Fitting a nanobody to the helix and loops of PemK

A patch of leucine, valine and alanine offers a binder plenty to bury but little to steer by, since one greasy side chain can sit against it much like another. The site considered here, on the growth inhibitor PemK from Pseudonocardiales, posed that problem. It combined nonpolar helix and loop surfaces with scattered acidic and polar groups, so a partner had to cover the oily parts without leaving a charge or a hydrogen-bonding group stranded.

The target sequence: MRRGELWRSPSSIRDRVVLLVTSQTLIDQGVTMLYAVEATADDPGPSLLTIPVLVAGQQHWLNIQRGLTRVYRGNLTESYGMAGPAVLEQLDALLRVALDL

The starting binder, a nanobody of 124 residues: QVQLVESGGSLVQPGGSLRLSCAASGRTSSIKGMGWFRQAPGKEREFVAAIILSSGSENYADSAKGRFTLSRDNTKNTVYLQMNSLKPDDTAVYYCAAVALFFSGRYSELYDYWGQGTQVTVSS

Co-folded model of the target and the binder:
């Protein structure tokens, strides 16, 4: 399990895909709660606050306007692998904007 | 709160070049990123290029890579799109967009702002 990895995270309301943003150090320590950004299959339309990303070959969009979500490690059911380096670079830059870092 | 004005759209022949400008006004210190989208007739608006002002990170759509270049002035209130090797498929209305961070009470929010667009036509 790595920071920047896409995971299936079903909830009681819907089936979700999330990209993990919790630090790798905390992930390696086995923390139960992780911070993530949701990736949706619904095209949100043009925005600088969204990042296109492929999930198992299917088009999704990360949307930072909604902020971060919390997921339980035990609720992550399937890894879709790492988001590409361009996606991670863009996401890191948008997170710095959102958090004023 | 943020206003964007595009300029530089024109008629140009295939293989030609064009430089678009986008000037921001209003609460420009709140702008964190700026970029360009375009919309051809009968098509959805699509991403072209953007820059995150704090990091200088630039992103280009595949159709723009190698042909279009972003730049900015020293104030970071104006961004430019240098478009080279233009093709008829580049014909569109080009829109400037910006992301701004505003604080409201105990919260911060990110907002998209859009210009009115400038027409680029590539035709022989």
């Amino acid at each position: 399990m790595r920071r920047g990895e896409l995971w299936r995270s079903p909830s009681s309301i819907r089936d979700r895909v999330v990209l993990l943003v919790t630090s790798q150090t905390l992930i390696d320590q086995g923390v139960t709660m992780l911070y993530a950004v949701e990736a949706t299959a619904d095209d949100p339309g043009p925005s600088l606050l969204t990042i296109p990303v492929l999930v198992a070959g299917q088009q999704h969009w990360l949307n930072i306007q909604r902020g971060l979500t919390r997921v339980y490690r035990g609720n992550l059911t399937e890894s879709y692998g790492m988001a590409g380096p361009a996606v991670l670079e863009q996401l890191d830059a948008l997170l710095r904007v959102a958090l004023d870092l | 709160q943020v206003q964007l004005v595009e300029s530089g759209g024109s008629l140009v022949q295939p293989g030609g070049s064009l430089r678009l400008s986008c000037a921001a006004s209003g609460r420009t210190s709140s702008i964190k990123g700026m970029g360009w989208f375009r919309q051809a007739p009968g098509k959805e608006r699509e991403f072209v290029a953007a820059i995150i002002l704090s990091s200088g990170s630039e992103n280009y759509a595949d159709s723009a890579k190698g042909r279009f270049t972003l730049s900015r002035d020293n104030t970071k209130n104006t961004v430019y799109l240098q478009m080279n090797s233009l093709k008829p498929d580049d014909t569109a209305v080009y829109y400037c967009a910006a992301v701004a961070l505003f604080f409201s009470g105990r919260y911060s929010e990110l907002y998209d702002y859009w210009g009115q667009g400038t027409q680029v036509t590539v035709s022989s």

Residues are numbered sequentially along each chain, not by an antibody scheme. Every structure and outcome here was computed, and nothing was measured. A script chose the changes, and each variant was built on the running best and compared with it. The starting design, which had no reliable pose on PemK, was the first running best.

The S57V+D112Q variant's predicted engagement with the target faded. It put a nonpolar valine in the binder's CDR2 and removed a negative charge from CDR3. Neither it nor the starting design settled into a dependable pose, so there were no contacts to explain the loss.

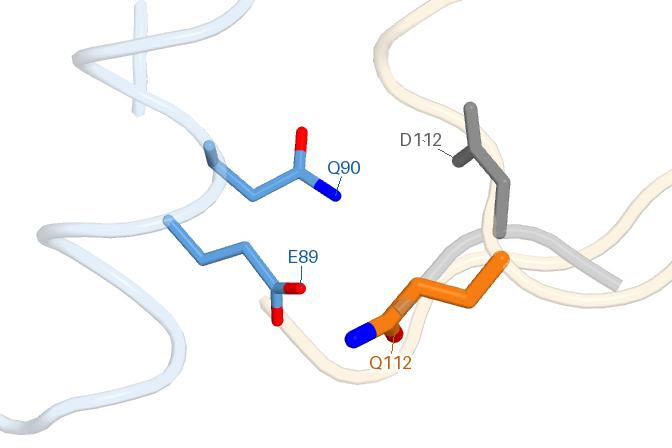
D112Q near target E89 and Q90, with the old binder laid onto the new pose, the old side chain in gray, the new one in orange and target residues in blue. Throughout, dashed lines are the polar contacts of just the one model drawn; a bond that most other predictions lack is treated as absent in the text.

As for S57V+R106G, the binder ended up binding worse in the model. The same valine now came with an arginine-to-glycine swap in CDR3, which removed a positive charge and probably loosened the loop. Its placement on the target remained uncertain.

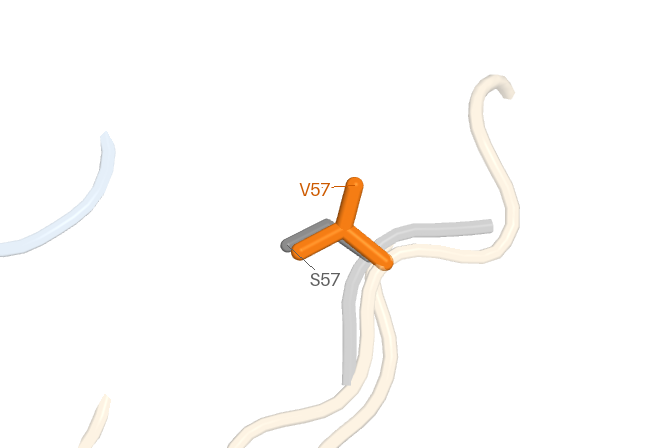
S57V, with the old binder laid onto the new pose and no target residue close enough to draw.

When the binder took on M34T+S104T+D112Q, its computed engagement was impaired. Threonine shortened a CDR1 side chain and added a methyl group in CDR3, alongside the neutral glutamine. With no trustworthy interface, the loss could not be traced to any of them.

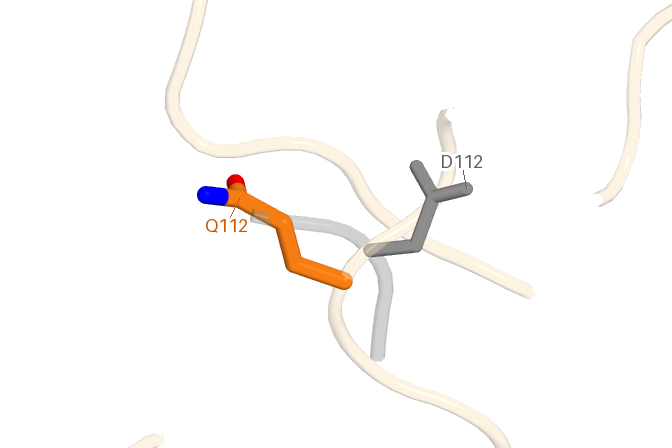
D112Q, with the old binder laid onto the new pose and no target residue within drawing range.

With I52V+D112Q, binding was expected to decrease relative to the running best. Valine trimmed one carbon from a nonpolar CDR2 side chain, and the binder still had no clear position on PemK.

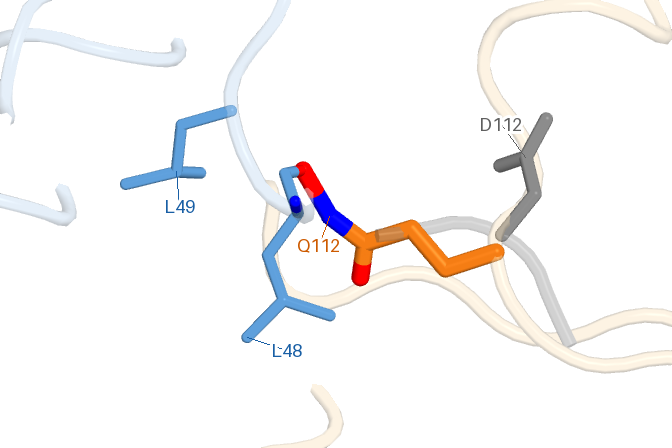
D112Q near target L48 and L49, with the old binder laid onto the new pose.

The N59P+A98G variant's modelled engagement weakened. Proline restricts the backbone and glycine frees it, so these changes could have reshaped the binder's CDR2 and the base of its CDR3. No credible pose emerged to show whether that mattered.

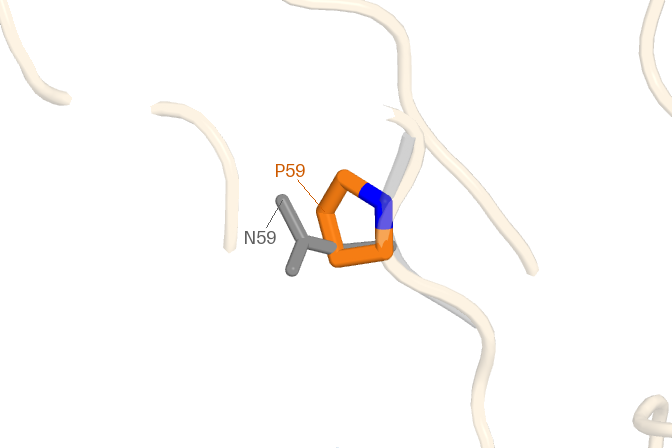
N59P, with the old binder laid onto the new pose and no target residue near enough to show.

For G35N+F103L, the prediction was poorer binding. A polar amide replaced a CDR1 glycine, and leucine replaced a CDR3 aromatic ring while keeping that position nonpolar. Again there were no dependable contacts, and the starting design remained the running best.

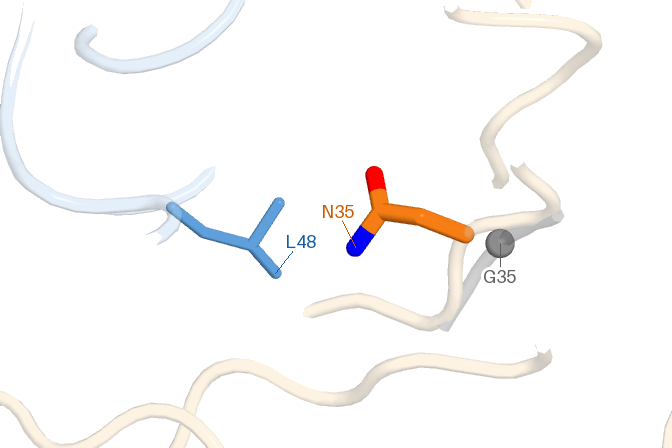
G35N near target L48, with the old binder laid onto the new pose.

When the binder took on S57V+F103R+D112Q, its predicted engagement was greatly enhanced, and a defined pose appeared. Binder V57 lay against E89 and A93 on the target's helix, and binder R103 formed a salt bridge with target D100. Binder Q112 rested on the target's loop at S47 and L49, hydrogen bonding to S47 and to the backbone of L48.

This variant differed from the first only by F103R, so the arginine made the difference in that background. A reasonable inference is that pairing with an aspartate helped fix the binder's orientation, which neither phenylalanine nor leucine could do. Whether it would have worked without the other two changes was not tested. All three were carried forward.

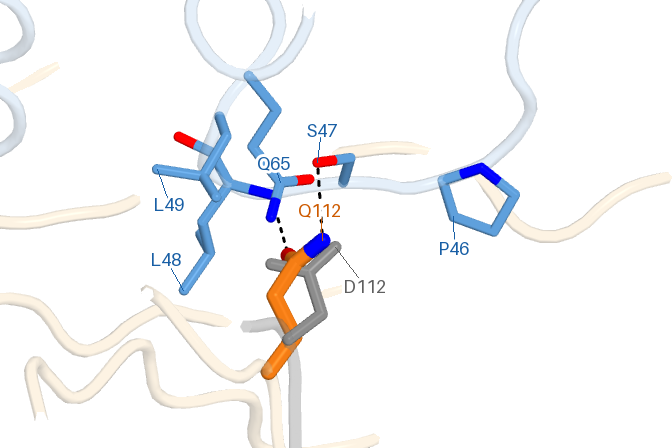
D112Q beside target P46, S47, L48, L49 and Q65.

With I52T+A98D, binding was expected to fall far below the running best, and the pose was no longer reliable. Binder I52 had covered target A93 and L94, while binder A98 had just grazed target L48. Both changes brought polar groups toward nonpolar surface, where shedding water would probably be costly. Either could have been responsible.

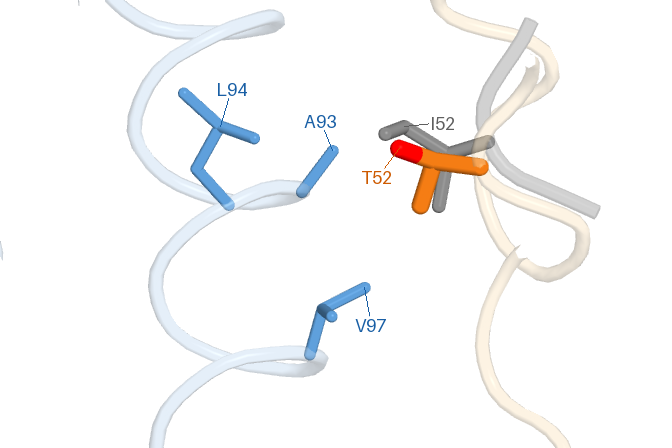
I52T with target A93, L94 and V97.

The G33V+I52V variant's computed engagement intensified. Glycine at binder position 33 had hardly reached target L48, whereas valine pressed against both L48 and V97, spanning the target's loop and helix. Binder V52 kept the contact with target A93 but gave up L94, and binder Q112 lost its hydrogen bond to target S47. The added nonpolar contact plausibly outweighed those losses, although the two changes were not separated in this pose. Both entered the running best.

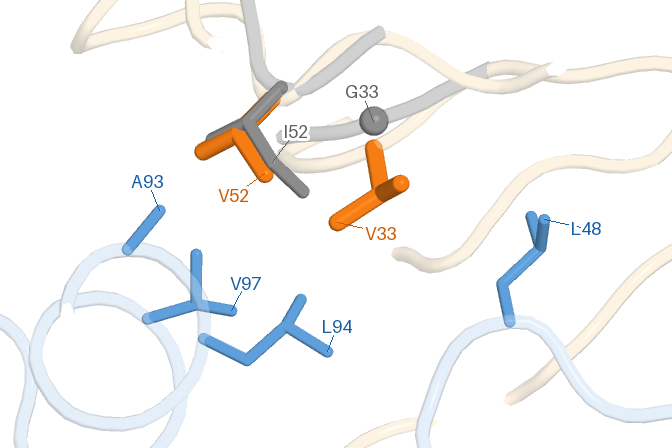
I52V and G33V with target L48, A93, L94 and V97.

As for K32N+A98L, the binder ended up binding far worse in the prediction. Binder N32 still leaned on target V97, as the lysine had, and binder L98 made no more of target L48 than alanine did. The losses were nearby, where binder V33 came away from target V97 and binder L101 from target D100. The changes may have shifted the loops enough to unseat their neighbours while gaining nothing themselves.

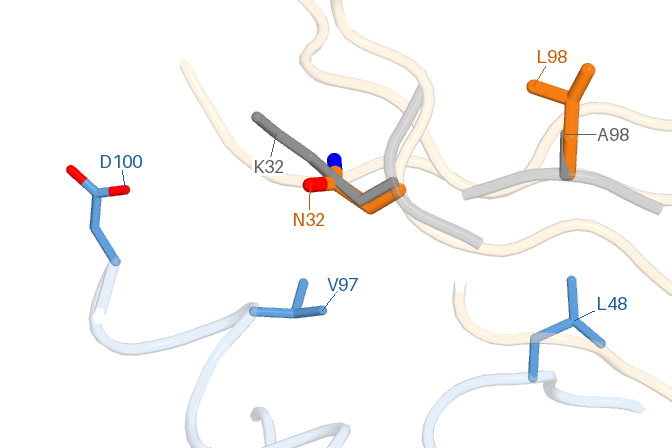
K32N and A98L with target L48, V97 and D100.

When the binder took on L110D+Q112Y, its modelled engagement was severely impaired, leaving no dependable pose. Binder L110 had nestled among target L49, V97 and A98, an unpromising place for a carboxylate. Binder Q112 had been hydrogen bonding to the backbone of target P46 and L48, which a bulky tyrosine would be unlikely to reproduce. Two useful features of CDR3 were thus removed together.

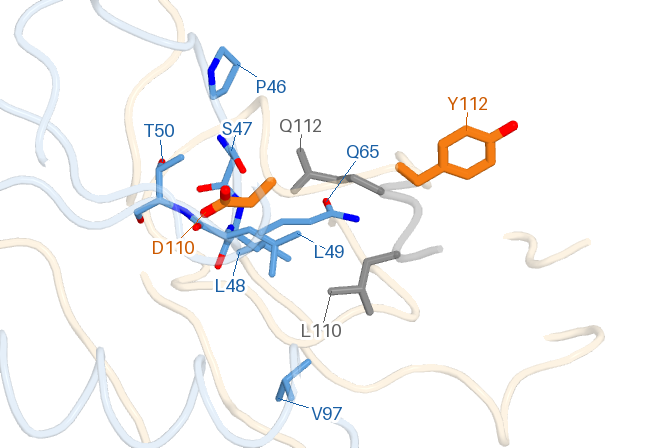
L110D and Q112Y, laid onto the earlier design's pose, with target P46, S47, L48, L49, T50, Q65 and V97.

With A98E+V99A, binding was expected to drop sharply, and the binder's placement became uncertain. Binder V99 had lain across target L48 and L49, and alanine offered less surface to cover them. Next door, glutamate put a charge where alanine had brushed target L48. Less packing and a poorly accommodated acid were both plausible causes.

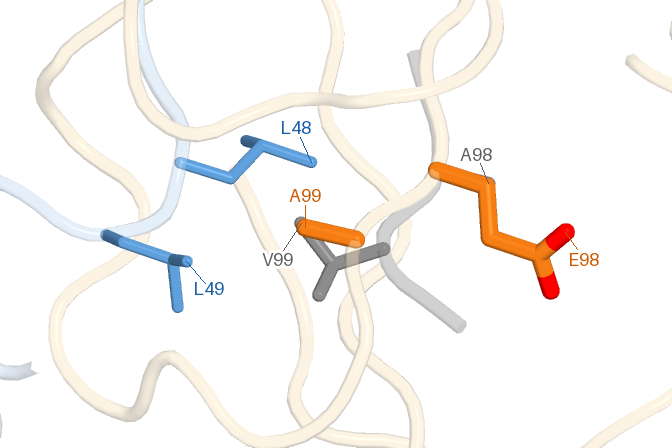
V99A and A98E, laid onto the earlier design's pose, with target L48 and L49.

The N59D+A97K+L101F variant's predicted engagement faded badly, and it lacked a convincing pose. Binder N59 had touched target Q90, binder A97 had fitted against target L48, and binder L101 had rested on target D100. The changes brought an acid near the target's E89, a long charged chain toward a leucine, and a rigid ring into a space shaped for leucine. Their separate costs could not be told apart.

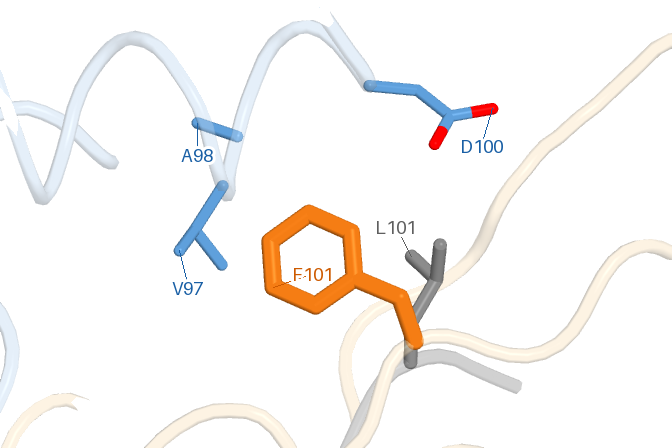
L101F with target V97, A98 and D100.

As for V52A+S55D, the binder ended up with weaker computed binding. Binder S55 had only skimmed target A93, and the aspartate gained a salt bridge with target R96. However, alanine at binder position 52 nearly lost the contact that valine had made with target A93, and binder Q112 lost its hydrogen bond to the backbone of target P46. An exposed salt bridge competes with water, and this one apparently did not repay those losses.

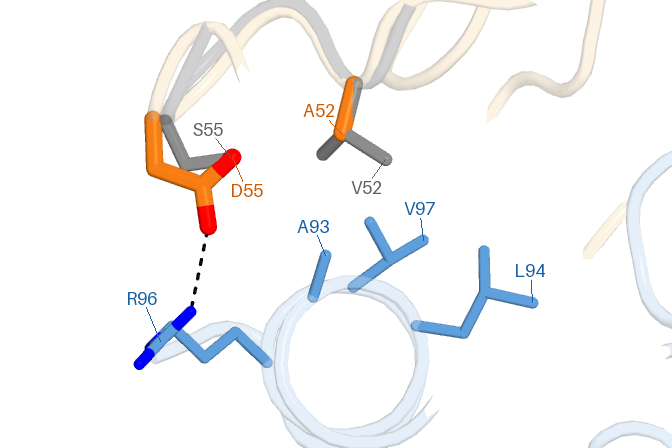
V52A and S55D with target A93, L94, R96 and V97.

When the binder took on K32Q+V57T+L110I, its predicted engagement was heavily impaired and no firm pose survived. These modest substitutions touched all three CDRs. Binder K32 had met target V97, binder V57 had covered target E89 and A93, and binder L110 had sat among target L49, V97 and A98. A shorter chain, an added hydroxyl and a shifted branch point may each have disturbed a close fit.

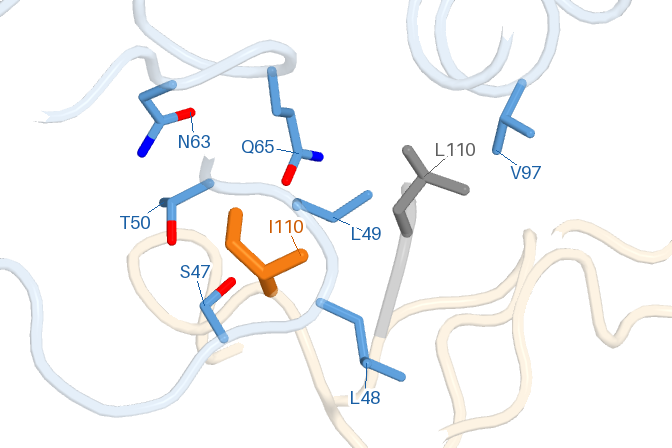
L110I, laid onto the earlier design's pose, with target S47, L48, L49, T50, N63, Q65 and V97.

With M34T+R106G, binding was expected to increase relative to the running best. The contacts did not explain why. Binder position 34 only brushed target L48 with either side chain, and position 106 had no consistent contact before or after, so an indirect effect on loop shape is only a guess. Each change had appeared in a losing variant before there was a defined pose, a reminder that results depend on background. Both were carried forward.

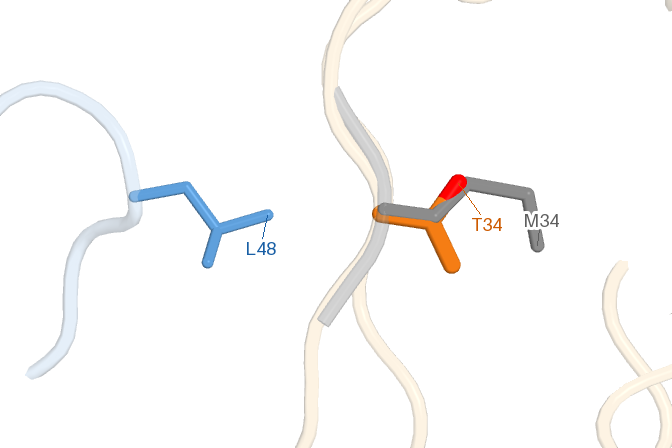
M34T beside target L48.

The S55G+L110M+Q112R variant's modelled engagement fell steeply. Binder G55 lost the serine's faint contact with target A93. Binder L110 had by now been lying against target L49, Q65 and A98, and methionine kept L49 and A98 while trading Q65 for V97. The clearest loss was at binder position 112, where glutamine had lain along target S47 and bonded to the backbone of P46 and L48, but arginine merely grazed S47. That suggests glutamine's length and amide suited this loop, though the change was not isolated.

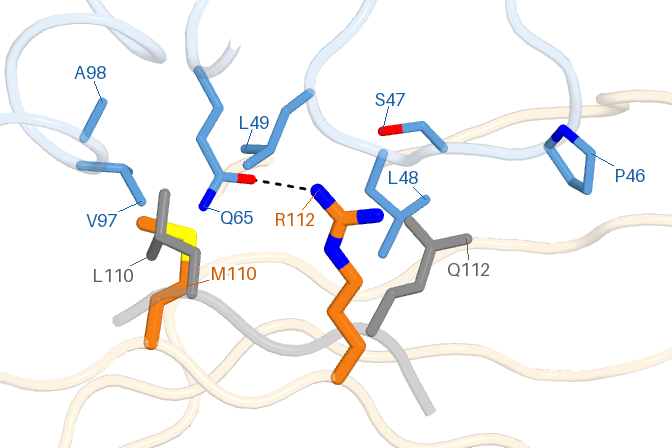
L110M and Q112R with target P46, S47, L48, L49, Q65, V97 and A98.

As for K32I+A97V, the binder ended up binding much worse by prediction, without a reliable pose. Binder K32 had rested on target V97 and binder A97 on target L48, so more nonpolar bulk might have seemed suitable. But isoleucine and valine both branch close to the backbone, and they may have crowded places that a flexible lysine and a small alanine had fitted.

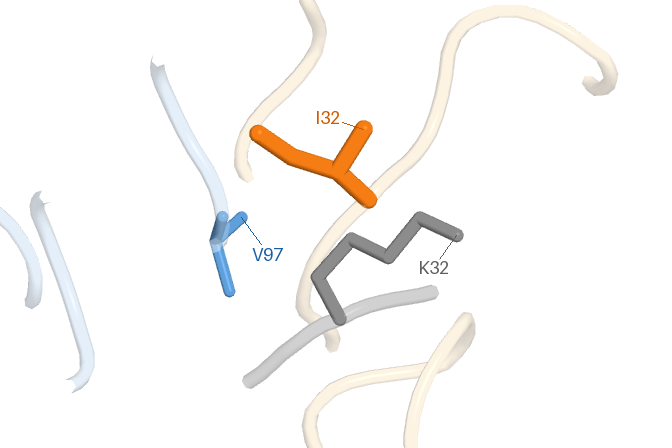
K32I beside target V97.

When the binder took on V52G+L110H, its computed engagement was strongly impaired and the pose became doubtful. Glycine removed the side chain that had covered target A93, while histidine put a polar ring where leucine had met target L49, Q65 and A98. Nonpolar contact was probably lost in two separate parts of the interface.

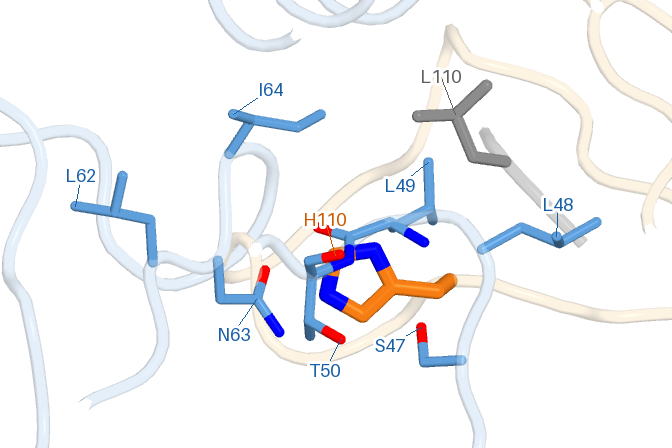
L110H, laid onto the earlier design's pose, with target S47, L48, L49, T50, L62, N63 and I64.

The best design overall was the one reached with M34T+R106G, which carried G33V+M34T+I52V+S57V+F103R+R106G+D112Q relative to the start. It was predicted to bind far better than the starting design, although confidence in its interface was only moderate.

Its sequence: QVQLVESGGSLVQPGGSLRLSCAASGRTSSIKVTGWFRQAPGKEREFVAAIVLSSGVENYADSAKGRFTLSRDNTKNTVYLQMNSLKPDDTAVYYCAAVALFRSGGYSELYQYWGQGTQVTVSS

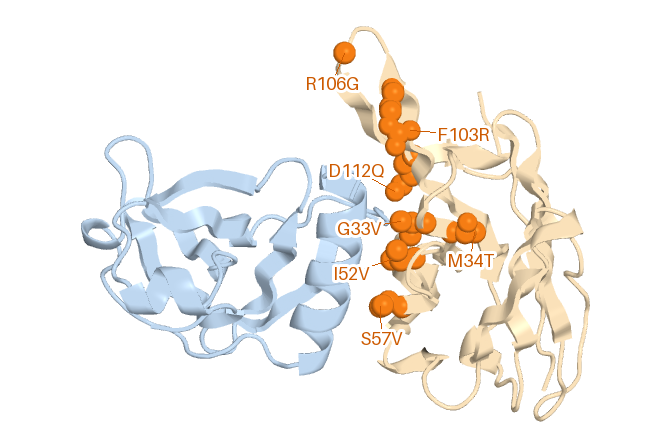
The whole final complex, with the target in pale blue, the binder in pale orange and side chains that differ from the start as orange spheres.

For this target, the predictions favored a closely fitted nonpolar surface with a few well-placed polar groups. The target's loop from P46 to L49 carried much of the interface. Binder V33, A97 and V99 surrounded target L48, binder V99 and L110 covered target L49, and framework residues F37, R45 and W114 lay against target P46. Along the target's helix, the favored arrangement had compact aliphatic side chains at binder positions 33, 52 and 57, facing V97, A93 and E89, with binder K32 also on target V97 and binder N59 hydrogen bonded to target Q90.

The favored polar anchors were an arginine at binder position 103, paired with target D100 and flanked by binder L101, and a glutamine at 112, bonded to the backbone of the target's loop. The arginine had the most direct support. Binder E44 remained close to target D43, a possible repulsion that no variant addressed.

The predictions argued against charged or polar groups facing the target's leucines, anything larger than alanine at binder positions 97 and 98, anything smaller than valine at 52 or 99, and replacing binder K32, L110 or Q112. Those warnings all came from changes made in combination, so they are firmer as a pattern than for any one position. Even a new salt bridge was not favored when it came with a loss of packing and of a backbone hydrogen bond.